# Antibody variants against a Streptomyces ANTAR domain-containing protein

The target is an ANTAR domain-containing protein from Streptomyces: MSVSTCPAVGTPDSSPLPLSRIAAAPLPELLASVNGKVVDGPDLPGVGGGMIERAGRVVFAMRPQQPAEERDLLVRQLLAHREGYSRDEVQAAFAAL

The starting antibody Fv, numbered sequentially along each chain (H: heavy, L: light, target residues unprefixed), is: VH: QVQLQESGPGLVKPSETLSLTCTVSGFLVSKAALHWVRQAPGKGLEWLGVIDFGGDTVYNTPFTSRLTISVDTSKNQFSLKLSSVTAADTAVYYCARGDFSYLAHWGQGTLVTVSS VL: EIVLTQSPDFQSVTPKEKVTITCRASQSIENMLHWYQQKPDQSPKLLIKHATTLDSGIPSRFSGSGSGTDFTLTINSLEAEDAATYYCQQGYTWPWTFGQGTKLEIK

Co-folded model of the target and the binder:
């Protein structure tokens, strides 16, 4: 069972971040919109990355030496979940990738 | 397998609207970012714009007043309209699907000549 | 807008030799630089994505390097079928842009 309370929640200035933009826009522009930053995190088996939100900044701590396409996709998925989109919505949006 | 195919008139008169359609198979236009790129004869590649599956568009600066990209989900197609054309708009027009930050899937291209 | 400047504009090279083509971005684009090959009367074909990753089916004589502003496409042991025009493209920000192209001829 998935619960969707509000798509595109959490963007500043009441402008929701649409899932279609999360899927299609250049990643740097998406990161800027949430004051986001991608860093190398711990190299843990089976862990592609995670997200930490502190004091209005979003940090995506990703597996070091991760393939660029895998990293790009995972960061977009984490951002979509942060915005309140359900697992099913996110899976559908990125199915072509 | 992903395929894109451009179609439309090969000859357009100056001041009229250039109109092209891209027919897509192997994926749904409702789930992709869709681009148009052109190439004047003997020249380089020029990115025109993109439409995402939410209908939001971004157009390259010189084209913001003349270019419209739209989607027809029922036909699995997307289209380009470029108004007020001149000879400078003579080019091969490509449709393409964007993945991440690159264009992995391209149509074959269609030459459009702007001439009286 | 991010300008990509390729060098050289044109190169004529003997088969089996190594070819190096460069692309310089007017600002950092991280690793979001991609390379395409275009043969006469054909659509562009993706060769290398994210600066260094060969697309599926691309021969290993092609390689890419660089990050930030300076990028290089290398073709080791050039073959006759590699005669083409090569373009770099940035996907870092809208509008996406291409370099002006490098035409490669084989002697």
């Amino acid at each position: 069972m998935s619960v969707s309370t509000c798509p595109a929640v959490g963007t500043p200035d009441s402008s929701p971040l649409p899932l279609s933009r999360i899927a299609a826009a250049p990643l740097p522009e998406l990161l800027a919109s949430v004051n986001g930053k991608v860093v190398d995190g711990p190299d843990l088996p089976g862990v592609g990355g995670g997200m930490i939100e502190r004091a209005g900044r979003v940090v995506f701590a990703m597996r070091p030496q991760q393939p660029a396409e895998e990293r790009d996709l995972l960061v977009r998925q984490l951002l979509a979940h942060r915005e309140g989109y359900s697992r099913d919505e996110v899976q559908a949006a990125f199915a072509a990738l | 397998q992903v395929q894109l195919q451009e179609s439309g008139p090969g000859l357009v008169k100056p001041s009229e609207t250039l109109s092209l359609t891209c027919t897509v198979s192997g994926f749904l236009v409702s789930k992709a970012a869709l681009h148009w790129v052109r190439q004047a004869p003997g020249k380089g590649l020029e990115w025109l714009g993109v439409i995402d599956f939410g209908g939001d568009t971004v157009y390259n600066t010189p084209f913001t007043s003349r270019l419209t990209i739209s989607v027809d989900t029922s036909k699995n197609q997307f289209s380009l309209k470029l108004s007020s054309v001149t000879a400078a708009d003579t080019a091969v027009y490509y449709c393409a699907r964007g993945d991440f930050s690159y264009l992995a899937h391209w149509g074959q291209g269609t030459l459009v000549t702007v001439s009286s | 807008e991010i300008v990509l400047t390729q060098s050289p504009d044109f190169q004529s090279v003997t088969p089996k030799e190594k070819v190096t083509i460069t692309c310089r971005a007017s600002q950092s684009i991280e690793n979001m630089l991609h390379w395409y090959q275009q043969k006469p009367d054909q659509s562009p074909k993706l060769l290398i994505k994210h600066a260094t990753t060969l697309d599926s089916g691309i021969p290993s004589r092609f390689s890419g390097s660089g990050s930030g502003t300076d990028f290089t496409l290398t073709i080791n042991s050039l073959e006759a079928e590699d005669a083409a025009t090569y373009y770099c493209q940035q996907g870092y920000t809208w509008p996406w842009t291409f370099g002006q192209g490098t035409k490669l001829e084989i002697k």

All structures and binding outcomes here are computational predictions, not experimental measurements.

## The CDR3 loops and the Pro28 surface

Does predicted binding rise after L:Thr93→Ser, which replaces a CDR-L3 threonine that hydrogen-bonds to the target's Glu29?

No, predicted binding stays about flat, and the parent sequence is kept. Serine only grazes Pro26 and Glu29, which suggests that the threonine's hydrogen bond contributes little here.

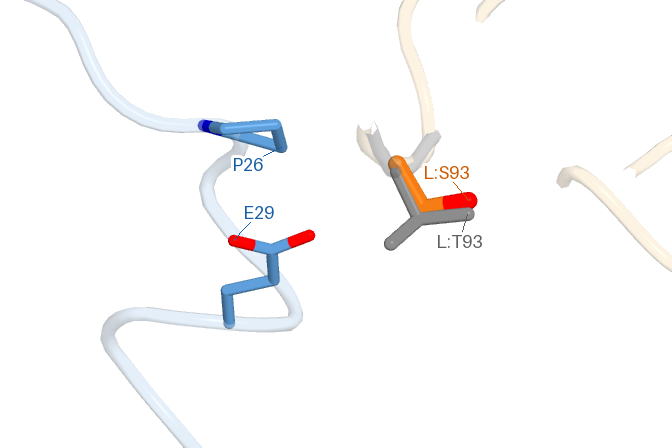
L:Thr93→Ser beside Pro26 and Glu29, with the old side chain gray, the new one orange and target residues blue. Only one of the repeated predictions is pictured each time, with dashes for its possible hydrogen bonds; only those that persist from model to model count as bonds in the text.

What happens to predicted affinity when H:Arg97→Val replaces a CDR-H3 arginine that hydrogen-bonds to the backbone of Ala96?

Predicted affinity falls, and arginine stays. The variant cannot be placed reliably on the target. Valine's short, nonpolar side chain cannot donate that hydrogen bond, though an effect on loop shape is also possible.

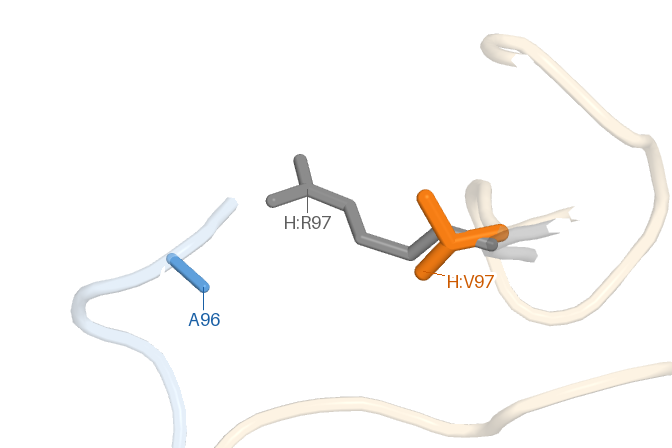
H:Arg97→Val near Ala96, overlaid on the parent pose.

What verdict would you give L:Met32→Tyr, at a CDR-L1 position where methionine rests against Pro28?

Favourable: predicted binding goes up, and the mutation enters the parent sequence. Tyrosine keeps the Pro28 contact, and L:Thr93 now packs against Glu29. Aromatic rings often stack well on proline, so tyrosine may offer a firmer surface than flexible methionine.

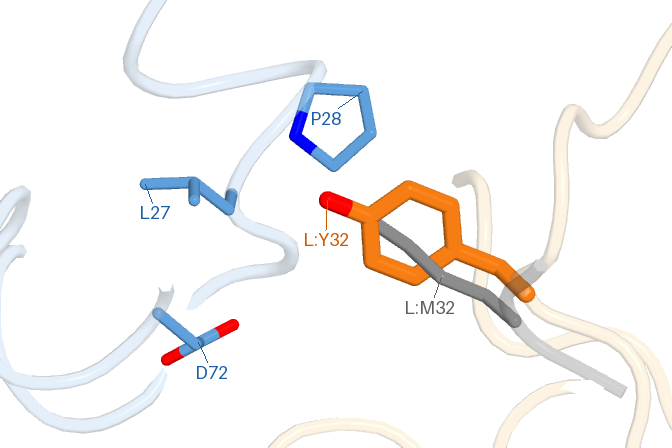
L:Met32→Tyr with Leu27, Pro28 and Asp72.

## Around the helix from Ser20 to Ala24

Does H:Phe53→Leu make the modelled association less stable, given that this CDR-H2 phenylalanine lies against Ser20, Ala23 and Ala93?

Yes, the modelled association becomes less stable, and the mutation is dropped. Leucine touches the same residues, while L:Trp94 loses a contact with Ala25. The local contacts do not explain the decline.

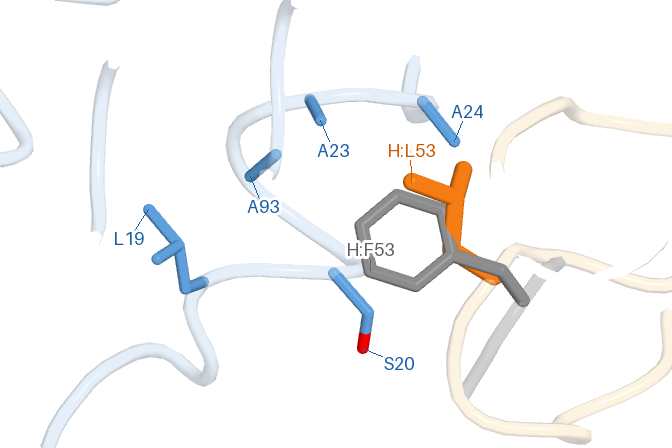
H:Phe53→Leu among Leu19, Ser20, Ala23, Ala24 and Ala93.

What is the expected binding outcome of H:Gly98→Gln + L:Gly91→Ala, where the CDR-H3 glycine has no steady target contact and the CDR-L3 glycine only brushes Pro26?

Binding is expected to improve greatly, and both mutations join the parent sequence. H:Gln98 hydrogen-bonds to the backbone of Ala24, L:Ala91 still only brushes Pro26, and H:Phe100 loses its contact with Asp72. Glutamine's reach to the target backbone is a plausible source of the gain, but this trial does not separate the two mutations.

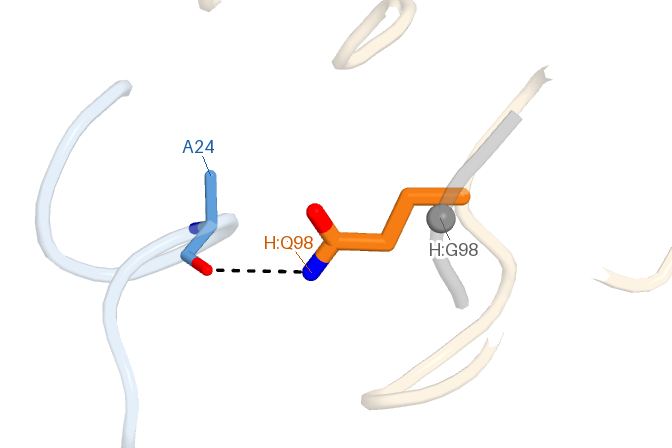
H:Gly98→Gln beside Ala24.

Is the H:Phe53→Met + H:Arg97→Tyr + H:Phe100→Tyr variant predicted to bind worse than the parent sequence? At this point H:Phe53 contacts Leu19, Ser20, Ala23 and Ala93, H:Arg97 just reaches Ala96, and H:Phe100 in CDR-H3 lies against Glu69 and Leu97.

Yes, it is predicted to be worse and is set aside. Methionine contacts Ser20, Ala23 and Ala24, H:Tyr97 finds no steady partner, and H:Tyr100 keeps Glu69 and Leu97. H:Asp52 also loses Ser20. A looser CDR-H2 fit may contribute, although no single mutation can be blamed.

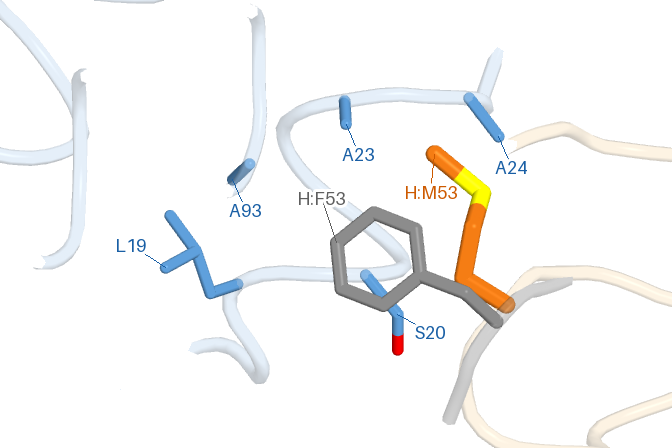
H:Phe53→Met among Leu19, Ser20, Ala23, Ala24 and Ala93.

Does predicted binding rise after H:Phe53→Tyr + H:Asp56→Glu, which changes that same phenylalanine and a CDR-H2 aspartate that skims Pro18?

No, predicted binding stays about level, and the parent sequence stands. The longer glutamate forms a salt bridge with Arg21, while tyrosine keeps only Ser20, giving up Leu19, Ala23 and Ala93. The new charge pair and the lost packing may offset each other.

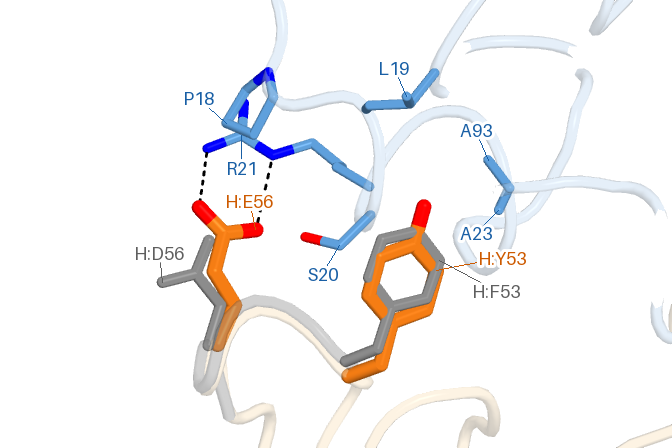
H:Phe53→Tyr + H:Asp56→Glu with Pro18, Ser20, Arg21, Ala23 and Ala93.

## The aromatic contacts at Pro28, Glu69 and Ser20

What happens to predicted affinity with H:Gln98→Asn + L:Tyr32→Phe, where glutamine hydrogen-bonds to the Ala24 backbone and tyrosine sits on Pro28?

Predicted affinity falls, and neither mutation is kept. Asparagine only grazes Ala23 and Ala24, while phenylalanine packs against Leu27 and Pro28. Elsewhere, H:Phe100 gains Leu73 and H:Phe53 loses Ala23 and Ala93. Asparagine is probably too short for the backbone bond, though removing the tyrosine hydroxyl could also matter.

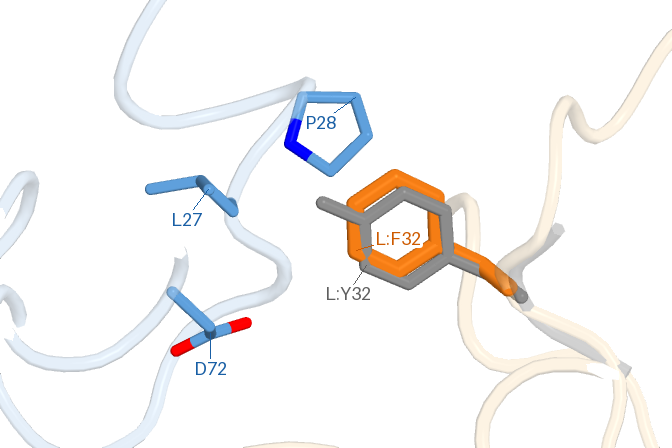
L:Tyr32→Phe with Leu27, Pro28 and Asp72.

What verdict would you give H:Asp99→Tyr + L:Asn31→Val + L:Tyr92→Leu? The CDR-H3 aspartate lightly touches Leu97, the CDR-L1 asparagine brushes Ala68, and the CDR-L3 tyrosine rests on Pro28.

Strongly unfavourable: predicted binding goes far down, and the parent sequence is kept. H:Tyr99 packs against Leu97, L:Val31 has no steady contact, and L:Leu92 still meets Pro28. H:Phe100 gains Leu73, but H:Phe53 loses Ala93 and L:Trp94 loses Ala25. Removing an aromatic face from Pro28 is one possible cause among these changes.

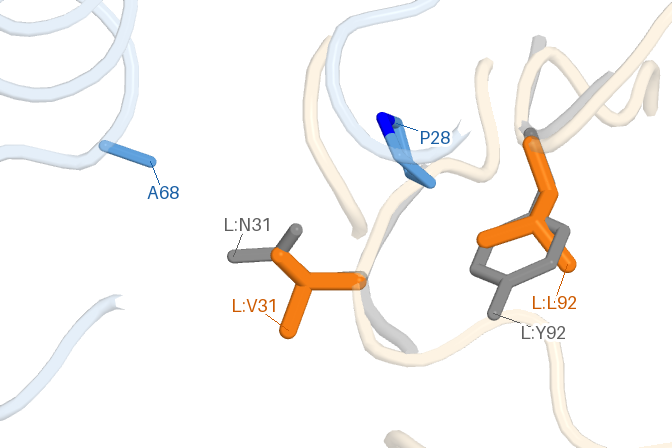
L:Tyr92→Leu + L:Asn31→Val with Pro28 and Ala68.

Does H:Phe100→Trp, which enlarges the ring lying against Glu69 and Leu97, make the modelled association less stable?

Yes, the modelled association weakens, so phenylalanine stays. Tryptophan keeps both contacts and adds Leu73, so lost contacts are not the explanation. Its larger ring may fit less comfortably, even though it touches more of the target.

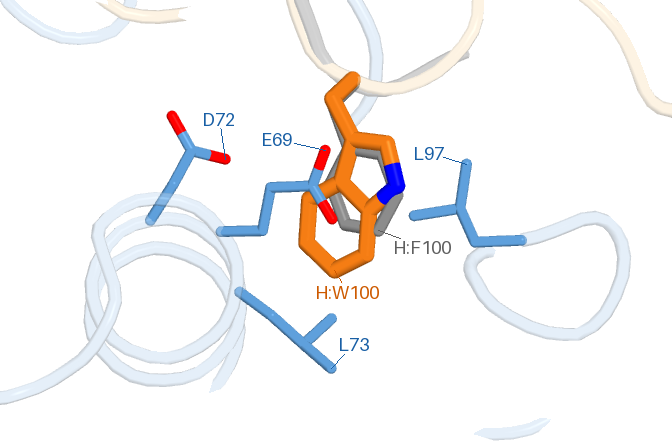
H:Phe100→Trp among Glu69, Asp72, Leu73 and Leu97.

What is the expected binding outcome of H:Phe53→Val + L:Tyr32→Arg + L:Trp94→Val? The phenylalanine contacts Leu19, Ser20, Ala23 and Ala93, and the tyrosine contacts Pro28. The CDR-L3 tryptophan covers Ala25 and Pro26 while its backbone hydrogen-bonds to Glu29.

Binding is expected to diminish greatly, and the variant is dropped. No reliable bound arrangement emerges, so its contacts are unknown. Losing three aromatic side chains probably removes too much packing surface, but their separate costs cannot be told apart.

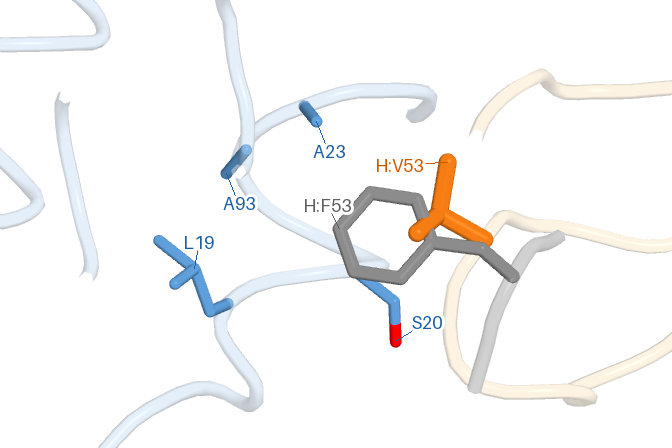
H:Phe53→Val overlaid on the parent pose, with Leu19, Ser20, Ala23 and Ala93.

Is the H:Phe53→Gln + L:Ala91→Gly + L:Thr93→Ser variant predicted to bind worse than the parent sequence? The phenylalanine has the contacts just described, the alanine brushes Pro26, and the threonine both packs against Glu29 and hydrogen-bonds to it.

No, it is predicted to bind better and becomes the parent sequence. H:Gln53 only skims Ser20, Ala23 and Ala24, L:Gly91 brushes Pro26, and L:Ser93 rests against Glu29 without the hydrogen bond. H:Phe100 regains Asp72, and L:His50 in CDR-L2 gains packing against Glu69.

The mutated residues' own contacts do not explain the gain; the antibody may settle more closely against the Glu69 helix. The return to L:Gly91 also suggests that the earlier large improvement owes more to H:Gln98 than to alanine.

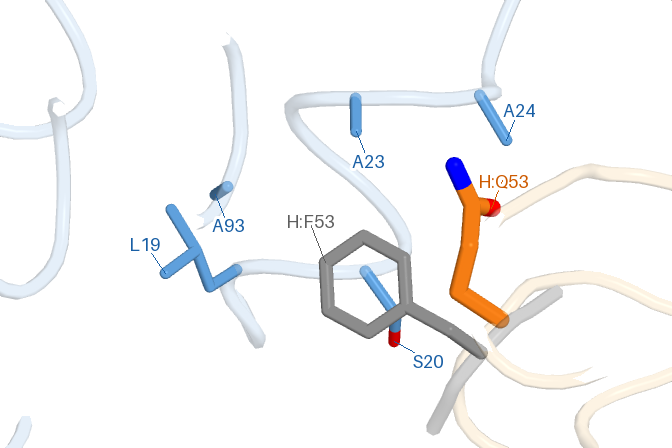
H:Phe53→Gln among Leu19, Ser20, Ala23, Ala24 and Ala93.

## CDR-H2 and the wider interface

Does predicted binding rise after H:Asp52→Gln + H:Phe100→Lys + L:Lys49→His? The CDR-H2 aspartate sits against Ser20, and the phenylalanine against Glu69, Asp72 and Leu97. The lysine, a framework residue, packs against Glu69 and forms a salt bridge with it.

No, predicted binding falls steeply, and the parent sequence stands. The variant's placement on the target is uncertain. Histidine is shorter than lysine and mostly uncharged, so it probably cannot replace the salt bridge, and the other two mutations may add to the cost.

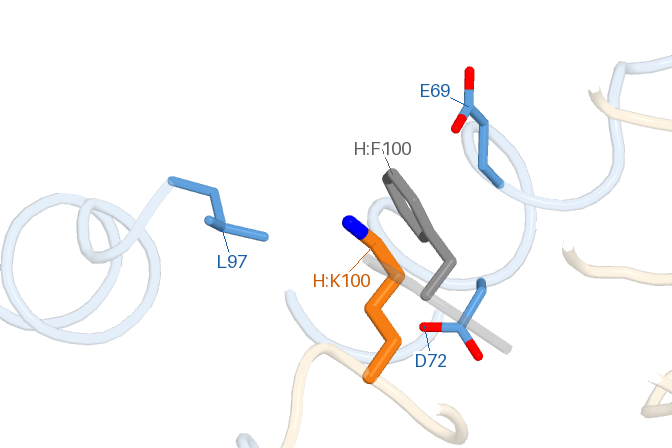
H:Phe100→Lys with Glu69, Asp72 and Leu97.

What happens to predicted affinity when H:Asp52→His + L:Tyr92→Met replaces the aspartate against Ser20 and a tyrosine against Pro28?

Predicted affinity falls sharply, and neither mutation is kept. Again the modelled complex is too uncertain to read contacts from. Histidine may crowd the Ser20 region, methionine may cover proline less well than a ring does, or both.

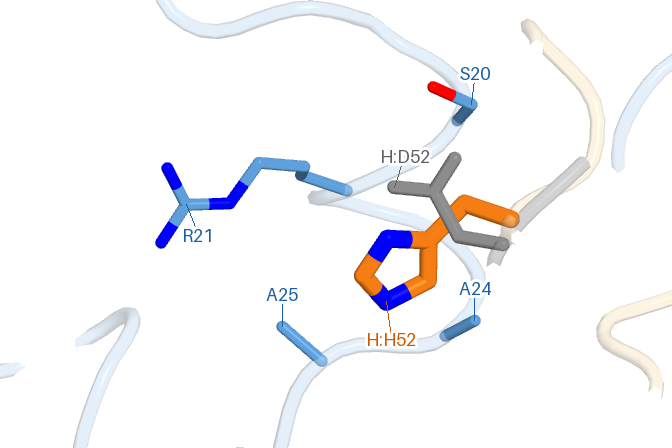
H:Asp52→His with Ser20, Arg21, Ala24 and Ala25.

What verdict would you give H:Ala33→Val + H:Gln53→His + L:Tyr92→Gly? The CDR-H1 alanine just reaches Ala24, the glutamine skims Ser20, Ala23 and Ala24, and the tyrosine rests on Pro28.

Unfavourable: predicted binding goes down, and the variant is set aside. Valine packs against Ala24 and histidine against Ser20, but glycine only grazes Pro26, Pro28 and Glu29, and L:Ser93 loses its Glu29 packing. The light-chain losses plausibly outweigh the new heavy-chain contacts.

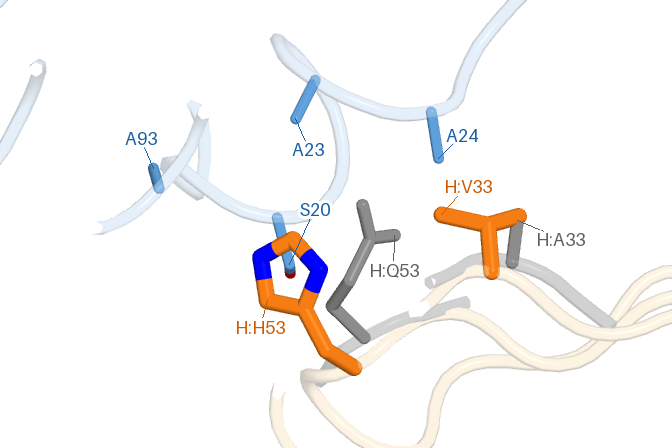
H:Gln53→His + H:Ala33→Val with Ser20, Ala23, Ala24 and Ala93.

## The acidic residues Glu29 and Glu69

Does H:Tyr102→Phe + L:Ser93→Asp make the modelled association less stable? The CDR-H3 tyrosine lies against Glu69 and hydrogen-bonds to it, while the serine rests against Glu29.

Yes, the modelled association becomes far less stable, and the parent sequence is kept. Phenylalanine hardly reaches Glu69, and aspartate puts a negative charge beside Glu29. L:His50 loses its Glu69 packing, and L:Trp94 loses its backbone bond to Glu29. Both the missing hydroxyl and charge repulsion are likely contributors, in unknown shares.

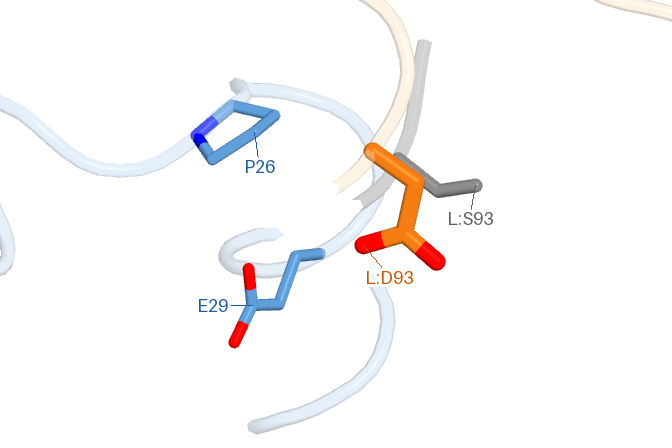
L:Ser93→Asp beside Pro26 and Glu29.

What is the expected binding outcome of H:Gln53→Gly + H:Phe100→Ile + L:Tyr32→His? The glutamine lightly touches Ser20, Ala23 and Ala24, the phenylalanine contacts Glu69, Asp72 and Leu97, and the tyrosine sits on Pro28.

Much weaker binding is expected, and the variant is dropped. Glycine skims Ser20, isoleucine trades Leu97 for Leu73, and histidine only brushes Pro28 and Asp72. H:Gly54 gains a backbone hydrogen bond to Ser20, but H:Tyr102 and L:Ser93 lose their packing against Glu69 and Glu29, respectively. Together, the smaller side chains seem to loosen several patches.

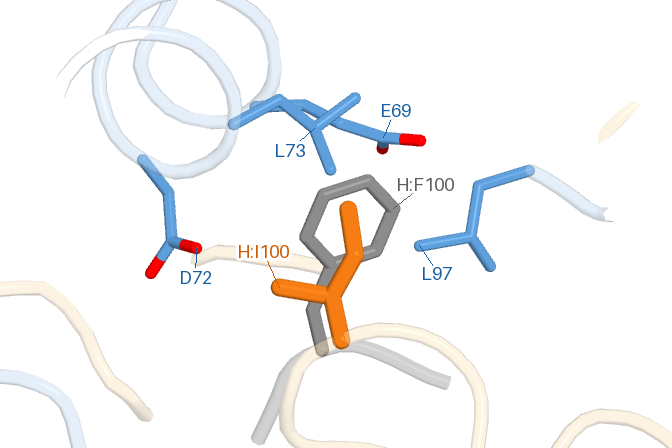
H:Phe100→Ile among Glu69, Asp72, Leu73 and Leu97.

Is the L:Lys49→Tyr variant predicted to bind worse than the parent sequence, in which lysine packs against Glu69 and forms a salt bridge with it?

Yes, it is predicted to be far worse, and lysine stays. Tyrosine packs against Glu69 and hydrogen-bonds to it, but the salt bridge is gone and H:Tyr102 loses its packing there. This single mutation suggests that a neutral hydrogen bond cannot replace the charge pair, though the ring's bulk may also disturb its neighbours.

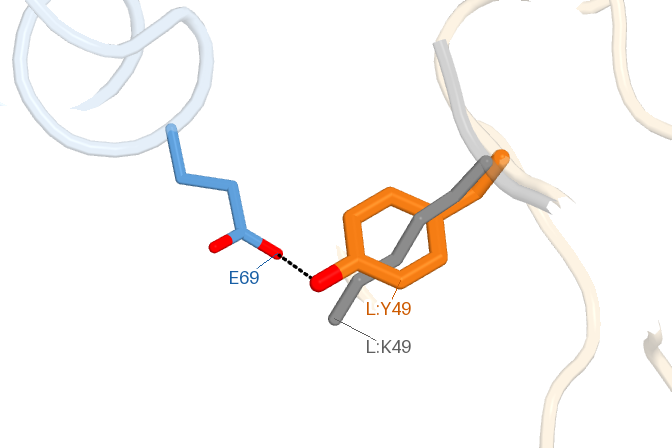
L:Lys49→Tyr beside Glu69.

## The whole interface

The best design of the series carries H:Phe53→Gln + H:Gly98→Gln + L:Met32→Tyr + L:Thr93→Ser. It is predicted to bind far better than the start, and its interface is modelled with confidence.

Its sequence is: VH: QVQLQESGPGLVKPSETLSLTCTVSGFLVSKAALHWVRQAPGKGLEWLGVIDQGGDTVYNTPFTSRLTISVDTSKNQFSLKLSSVTAADTAVYYCARQDFSYLAHWGQGTLVTVSS VL: EIVLTQSPDFQSVTPKEKVTITCRASQSIENYLHWYQQKPDQSPKLLIKHATTLDSGIPSRFSGSGSGTDFTLTINSLEAEDAATYYCQQGYSWPWTFGQGTKLEIK

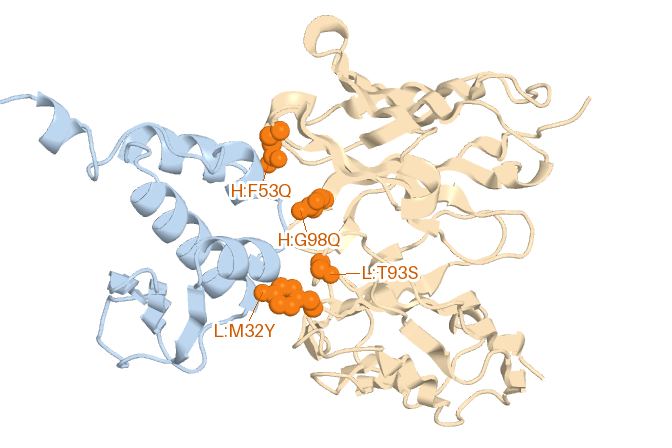
The final complex, with the target pale blue, the binder pale orange and side chains that differ from the start as orange spheres.

What does this target want from a binder?

Around Glu69, the predictions favor a positive charge at L:Lys49, supported by hydrogen bonds from H:Tyr102 and L:His50. Beside them, H:Phe100 supplies a medium-sized aromatic ring against Glu69, Asp72 and Leu97.

From Ala25 to Glu29, they favor aromatic packing, with L:Tyr32 and L:Tyr92 on Pro28 and L:Trp94 on Ala25 and Pro26, plus a small neutral serine or threonine at L:93. Along the Ser20 helix, they favor H:Asp52 and a glutamine at H:98 long enough to reach the Ala24 backbone. H:53 need not be aromatic, since glutamine serves in the best combination.

The clearest things to avoid, from single mutations, are tyrosine at L:49, tryptophan at H:100, leucine at H:53 and valine at H:97. With less certainty, the combined mutations argue against an acid beside Glu29, a shorter side chain at H:98, removal of the H:Tyr102 hydroxyl and loss of the rings around Pro28.